Q: What is the target, and where does the antibody sit on it?

A: It is copper resistance protein C from Acinetobacter. The modelled site lies mostly on beta strands, with some adjoining loops.

Q: Here are the sequences.

Target: MKQSILGALFLSLVFMTSHSFAHTTLLSATPAMNSVITQSPEKITLNFGDEVMLMNIKLLNAQGKNIPLNYQVNHDHKKSFDIAIPQLKAGQYTIFWMIMGADGHHMKGEYRFTLQAK

Starting antibody Fv: VH: EVQLVQSGAEVKKPGASVKVSCKASGYTFLTGEIHWVRQAPGQGLEWIGGILLVFGLIFYRRKFQGRVTMTADTSTSTVYMELSSLRSEDTAVYYCAREGYHDTYFTYWGQGTLVTVSS VL: DVQVTQSPSSLSASVGDRVTITCRSSESLLTSNGKNVLSWYLHKPGKAPQLLIYEVSNRQSGVPDRFSGSGSGTDFTLTISSLQPEDFATYYCQQDLNFISTFGQGTKVEIK

How should I read the comparisons?

A: All structures and outcomes are computed, so statements about binding describe the quality of a predicted interface, untested by experiment. Each step is compared with the parent sequence, the best design so far. Antibody residues carry VH or VL and are numbered sequentially along each chain; the others belong to the target.

Q: What does VH Y101S + VL S32V do?

A: It is predicted to bind about as well, so the parent sequence stays. In CDR-H3, VH Y101 lies against target F96, K108, G109 and E110, with hydrogen bonds to W97 and K108. Serine trades these for a hydrogen bond to E110. VL V32 keeps M107 and adds T24 and D103, so gains may offset losses.

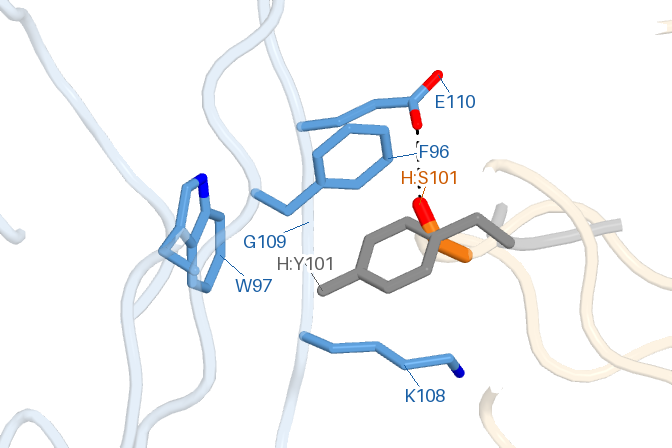
VH Y101S, with the old side chain gray, the new one orange, and target F96, W97, K108, G109 and E110 blue. The close-ups each come from a single predicted structure, whose polar contacts are dashed; a bond that most other predictions lack is treated as absent in the text.

Q: And VH G100R?

A: This is superior by the score and carries forward. The glycine has no steady target contact, and arginine only grazes K108. The benefit may be indirect, since hydrogen bonds appear from the VH V54 backbone to K58 and from VH H102 to E110.

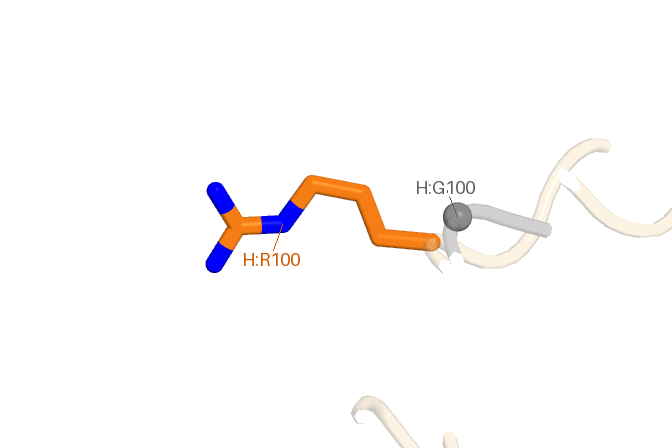
VH G100R, with no target residue near enough to draw.

Q: How does VH V54D + VH Y101P fare?

A: It is predicted to bind worse and is dropped. Aspartate swaps nonpolar contact with K58 and F96 for a salt bridge to K108. Proline, which has no backbone NH, loses the tyrosine's hydrogen bonds and hardly reaches K108. The antibody also shifts, and either mutation could be responsible.

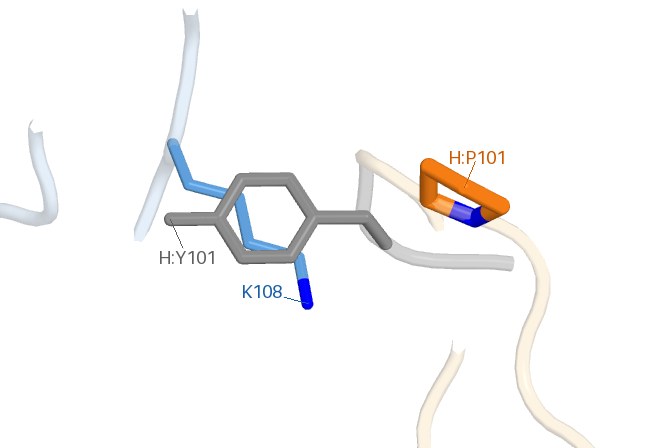
VH Y101P near target K108, with the old antibody overlaid on the new pose.

Q: What about VH F55V + VL F99N?

A: The pair is inferior by the score. In CDR-H2, VH F55 covers N56, I57, K58 and F96, whereas valine reaches only N56. In CDR-L3, VL F99 rests on M98, H106 and K108, whereas asparagine offers just a hydrogen bond to K108. The pose moves, and losing both rings probably leaves nonpolar surface uncovered.

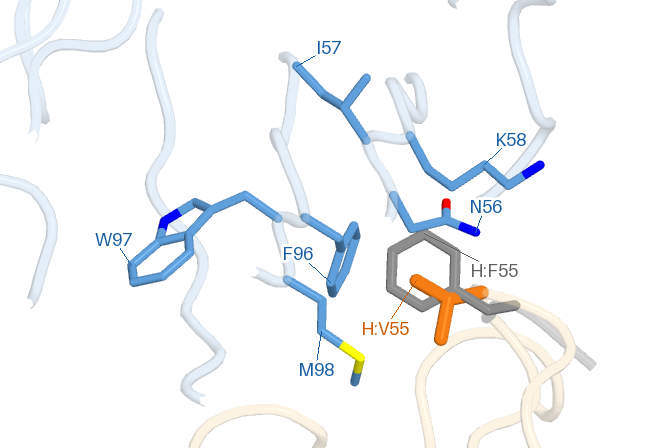
VH F55V beside target N56, I57, K58, F96, W97 and M98.

Q: What happens with VH Y101N?

A: Predicted binding is essentially unchanged, and tyrosine stays. Asparagine retains the F96 contact and the backbone hydrogen bond to K108, while the bond to W97 and some neighbouring interactions go. The large ring therefore seems dispensable here.

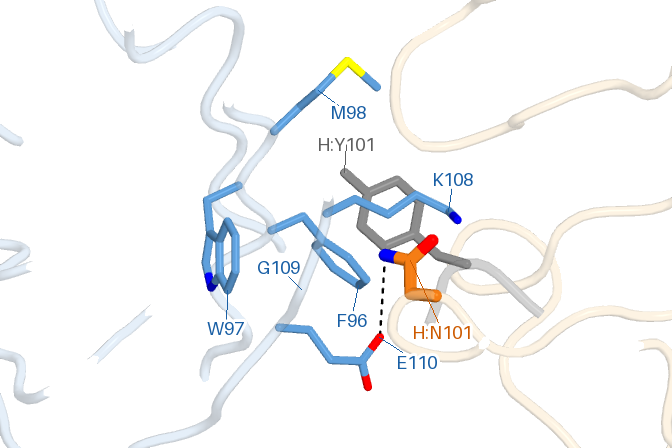
VH Y101N among target F96, W97, M98, K108, G109 and E110.

Q: And VH Y101V?

A: Valine is predicted to bind better and joins the parent sequence. It touches F96 and K108 and preserves the backbone bond to K108, though the W97 and G109 contacts go. Elsewhere, VH V54 gains L60 and VL F99 gains M107. A compact, nonpolar side chain that favors an extended backbone may suit these strands.

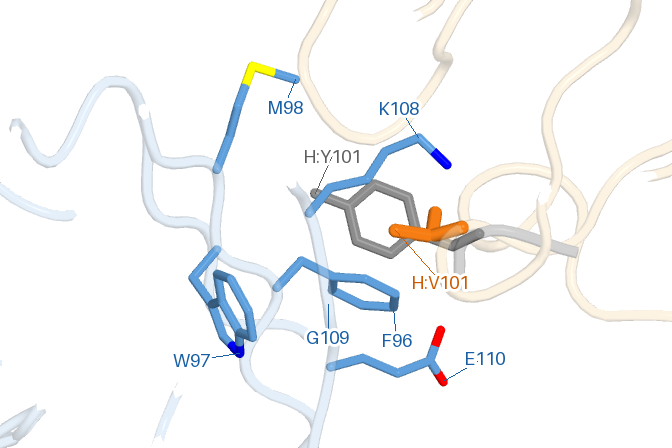
VH Y101V among target F96, W97, M98, K108, G109 and E110.

Q: What does VH F55S give?

A: It is far inferior by the score. Phenylalanine spans N56, K58, F96, W97 and M98, a largely nonpolar patch that a small polar residue probably cannot cover. The serine variant cannot be placed reliably, so its contacts are unknown.

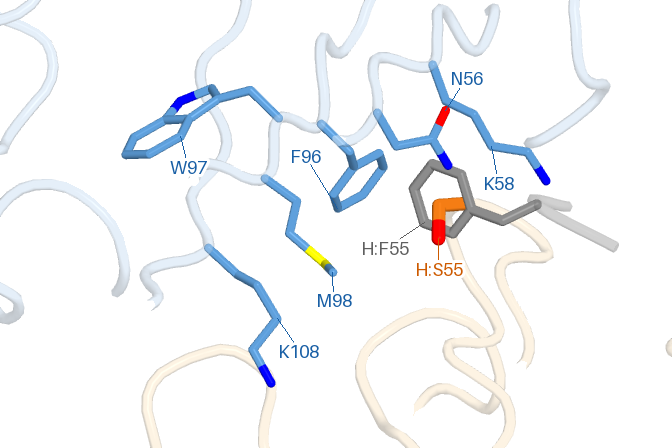
VH F55S with target N56, K58, F96, W97, M98 and K108.

Q: How about VL N33E + VL F99W?

A: This step is predicted to bind worse, and neither mutation is kept. Glutamate meets T25 and M107 just as asparagine does, and tryptophan has the same neighbours as phenylalanine: M98, H106, M107 and K108. The contacts do not explain the decline.

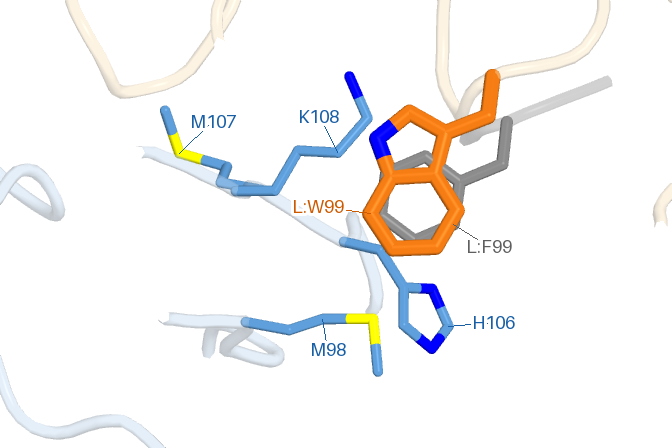
VL F99W against target M98, H106, M107 and K108.

Q: What comes of VH T28I + VH T31S?

A: The result is superior by the score, so both CDR-H1 mutations carry forward. VH T28 only brushes Q63 and G64, while isoleucine settles against G64. Serine keeps the threonine's contact with F96. Closer packing on the G64 loop may help, but the two effects are not separated.

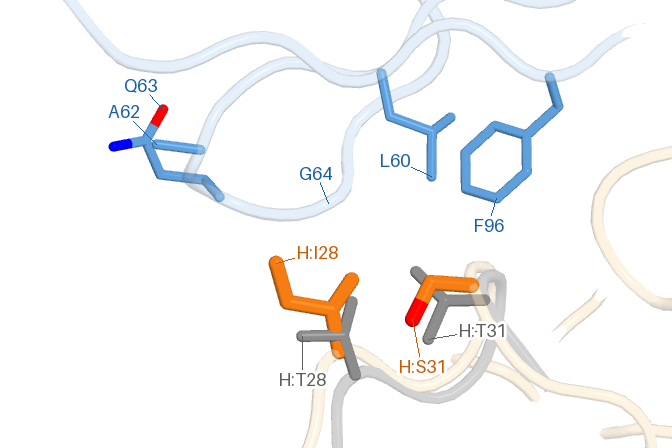
VH T28I + VH T31S near target L60, A62, Q63, G64 and F96.

Q: And VH E33W + VL N33L?

A: That variant is predicted to bind worse and is set aside. Tryptophan still touches K108 but cannot form the glutamate's salt bridge, and VH L52 loses K108 too. Leucine keeps M107 and adds T25, but the backbone hydrogen bond to H23 disappears. Either lost polar interaction could matter.

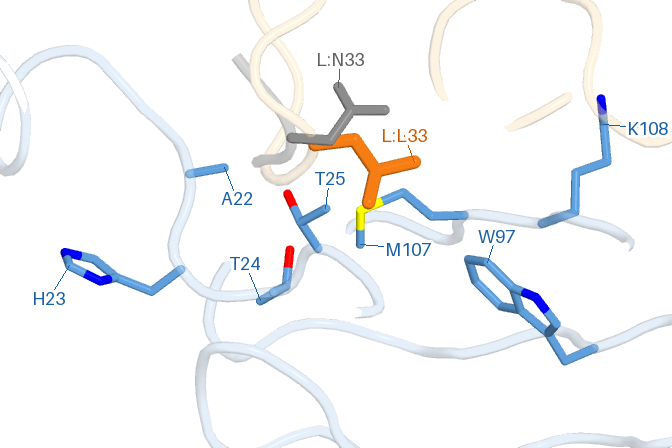
VL N33L with target residues including H23, T24, T25 and M107.

Q: Where does VH E33D + VH E99M land?

A: It is predicted to bind better and becomes the parent sequence. The shorter aspartate retains the salt bridge to K108. Methionine, which just skims K108, replaces a glutamate with no steady target contact, and VH F55 now reaches that lysine as well. Perhaps keeping the paired acid while removing a spare charge improves the lysine's surroundings, though neither mutation can be credited alone.

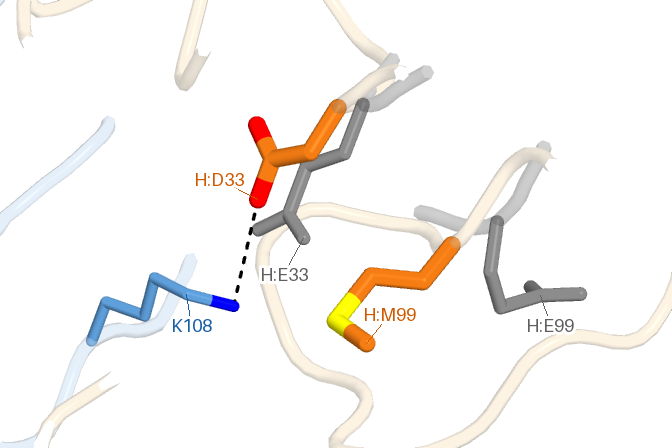
VH E33D + VH E99M around target K108.

Q: What is the effect of VH F55I?

A: Predicted binding is far worse, so phenylalanine remains. Isoleucine holds N56 and M98 but gives up K58, F96, W97 and K108. Being hydrophobic is apparently insufficient, and the patch seems to need a broad, flat ring.

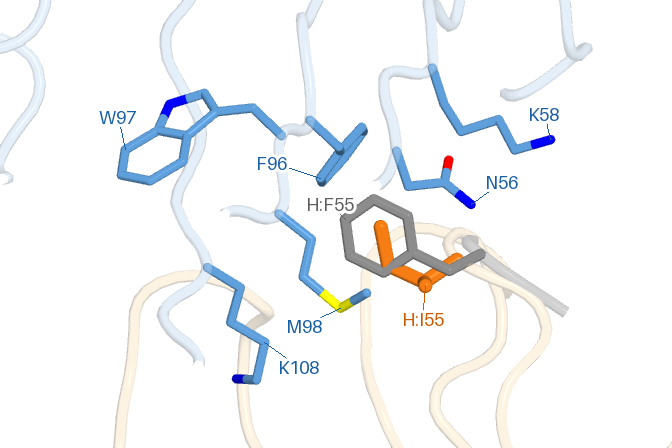
VH F55I with target N56, K58, F96, W97, M98 and K108.

Q: What about VL N33F?

A: It is about level by the score and is not adopted. Asparagine touches M107, while phenylalanine also reaches T25, V52, I99, G101, H105 and H106. However, VL S32 changes hydrogen-bond partners from T24 to D103 and H105, and VL F99 loses M107. The rearrangement may cancel any benefit from the wider contact.

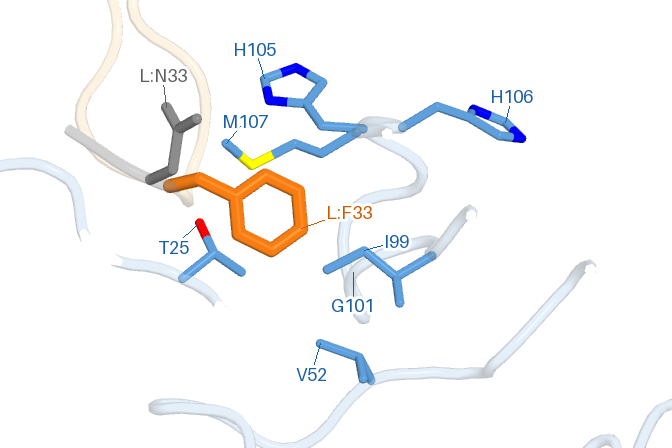
VL N33F amid target T25, V52, I99, G101, H105, H106 and M107.

Q: And VH L52I?

A: The prediction hardly moves, and leucine stays. Both isomers lean on K108, while VH F55 exchanges K108 for I57. This position seems to tolerate either branching pattern.

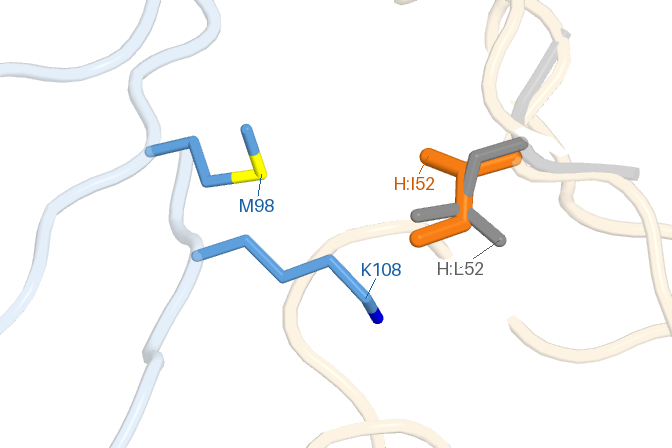
VH L52I beside target M98 and K108.

Q: How does VH S31L + VL N98Q compare?

A: By the score it is far inferior. Leucine meets F96 as serine does. Glutamine stays against H105 but loses the asparagine's hydrogen bond to the H106 backbone, and VH V101 no longer rests on K108. The longer amide may miss its partner, or leucine may be too bulky; this step cannot distinguish them.

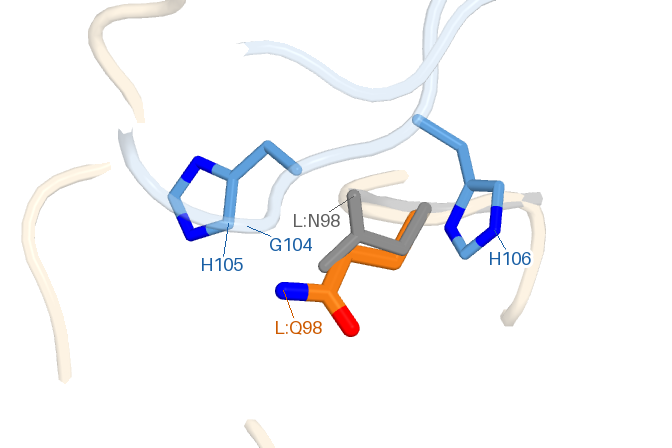
VL N98Q near target G104, H105 and H106, with the old antibody overlaid on the new pose.

Q: What happens with VH V54L + VL F99V?

A: It is predicted to bind far worse, leaving the parent sequence unchanged. VH L54 keeps K58, L60 and F96, but nearby VH L30 loses L60 and VH S31 loses F96, possibly through crowding. VL V99 retains only K108, giving up the ring's contacts with M98, H106 and M107. Both mutations may contribute.

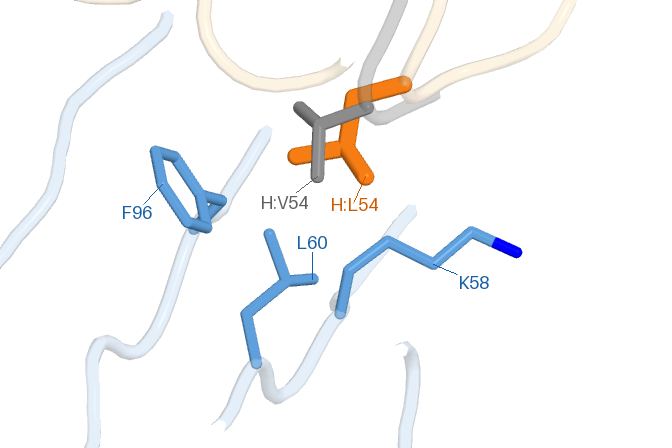
VH V54L against target K58, L60 and F96.

Q: Which design is best overall?

A: The one carrying VH T28I+T31S+E33D+E99M+G100R+Y101V, with VL unchanged. It is predicted to bind far better than the start, and its interface is modelled with confidence.

Its sequence: VH: EVQLVQSGAEVKKPGASVKVSCKASGYIFLSGDIHWVRQAPGQGLEWIGGILLVFGLIFYRRKFQGRVTMTADTSTSTVYMELSSLRSEDTAVYYCARMRVHDTYFTYWGQGTLVTVSS VL: DVQVTQSPSSLSASVGDRVTITCRSSESLLTSNGKNVLSWYLHKPGKAPQLLIYEVSNRQSGVPDRFSGSGSGTDFTLTISSLQPEDFATYYCQQDLNFISTFGQGTKVEIK

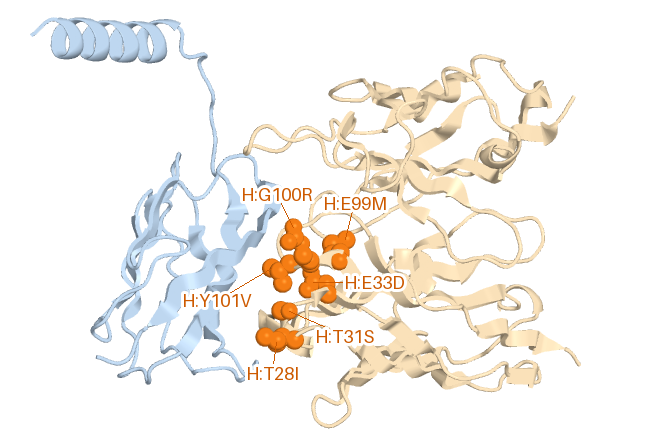
The whole final complex, with the target pale blue, the antibody pale orange, and side chains that differ from the start as orange spheres.

Q: What does this target want from a binder?

A: The predictions favor nonpolar cover over F96 and M98, together with a close fit around K108. Phenylalanines at VH 55 and VL 99 supply much of the cover, with the firmest evidence at VH 55, where single mutations isolate the effect. VH L30, VH V54 and VH L57 extend it from L60 to M98.

Around K108, the favored arrangement is an acid at VH 33, leucine or isoleucine at VH 52, and a compact valine at VH 101, with backbone hydrogen bonds from VH V101 and VH D103. Arginine is preferred over glycine at VH 100 despite little direct contact. At the edges, VH I28 meets G64, VL S32 bonds to T24, and VL N98 bonds to the H106 backbone.

The predictions argue most clearly against small or branched replacements for VH F55. Paired mutations also suggest avoiding proline at VH 101, removing the acid at VH 33, lengthening VL N98, or replacing VH V54 or VL F99. Extra contact alone, as with VL N33F, need not improve predicted binding.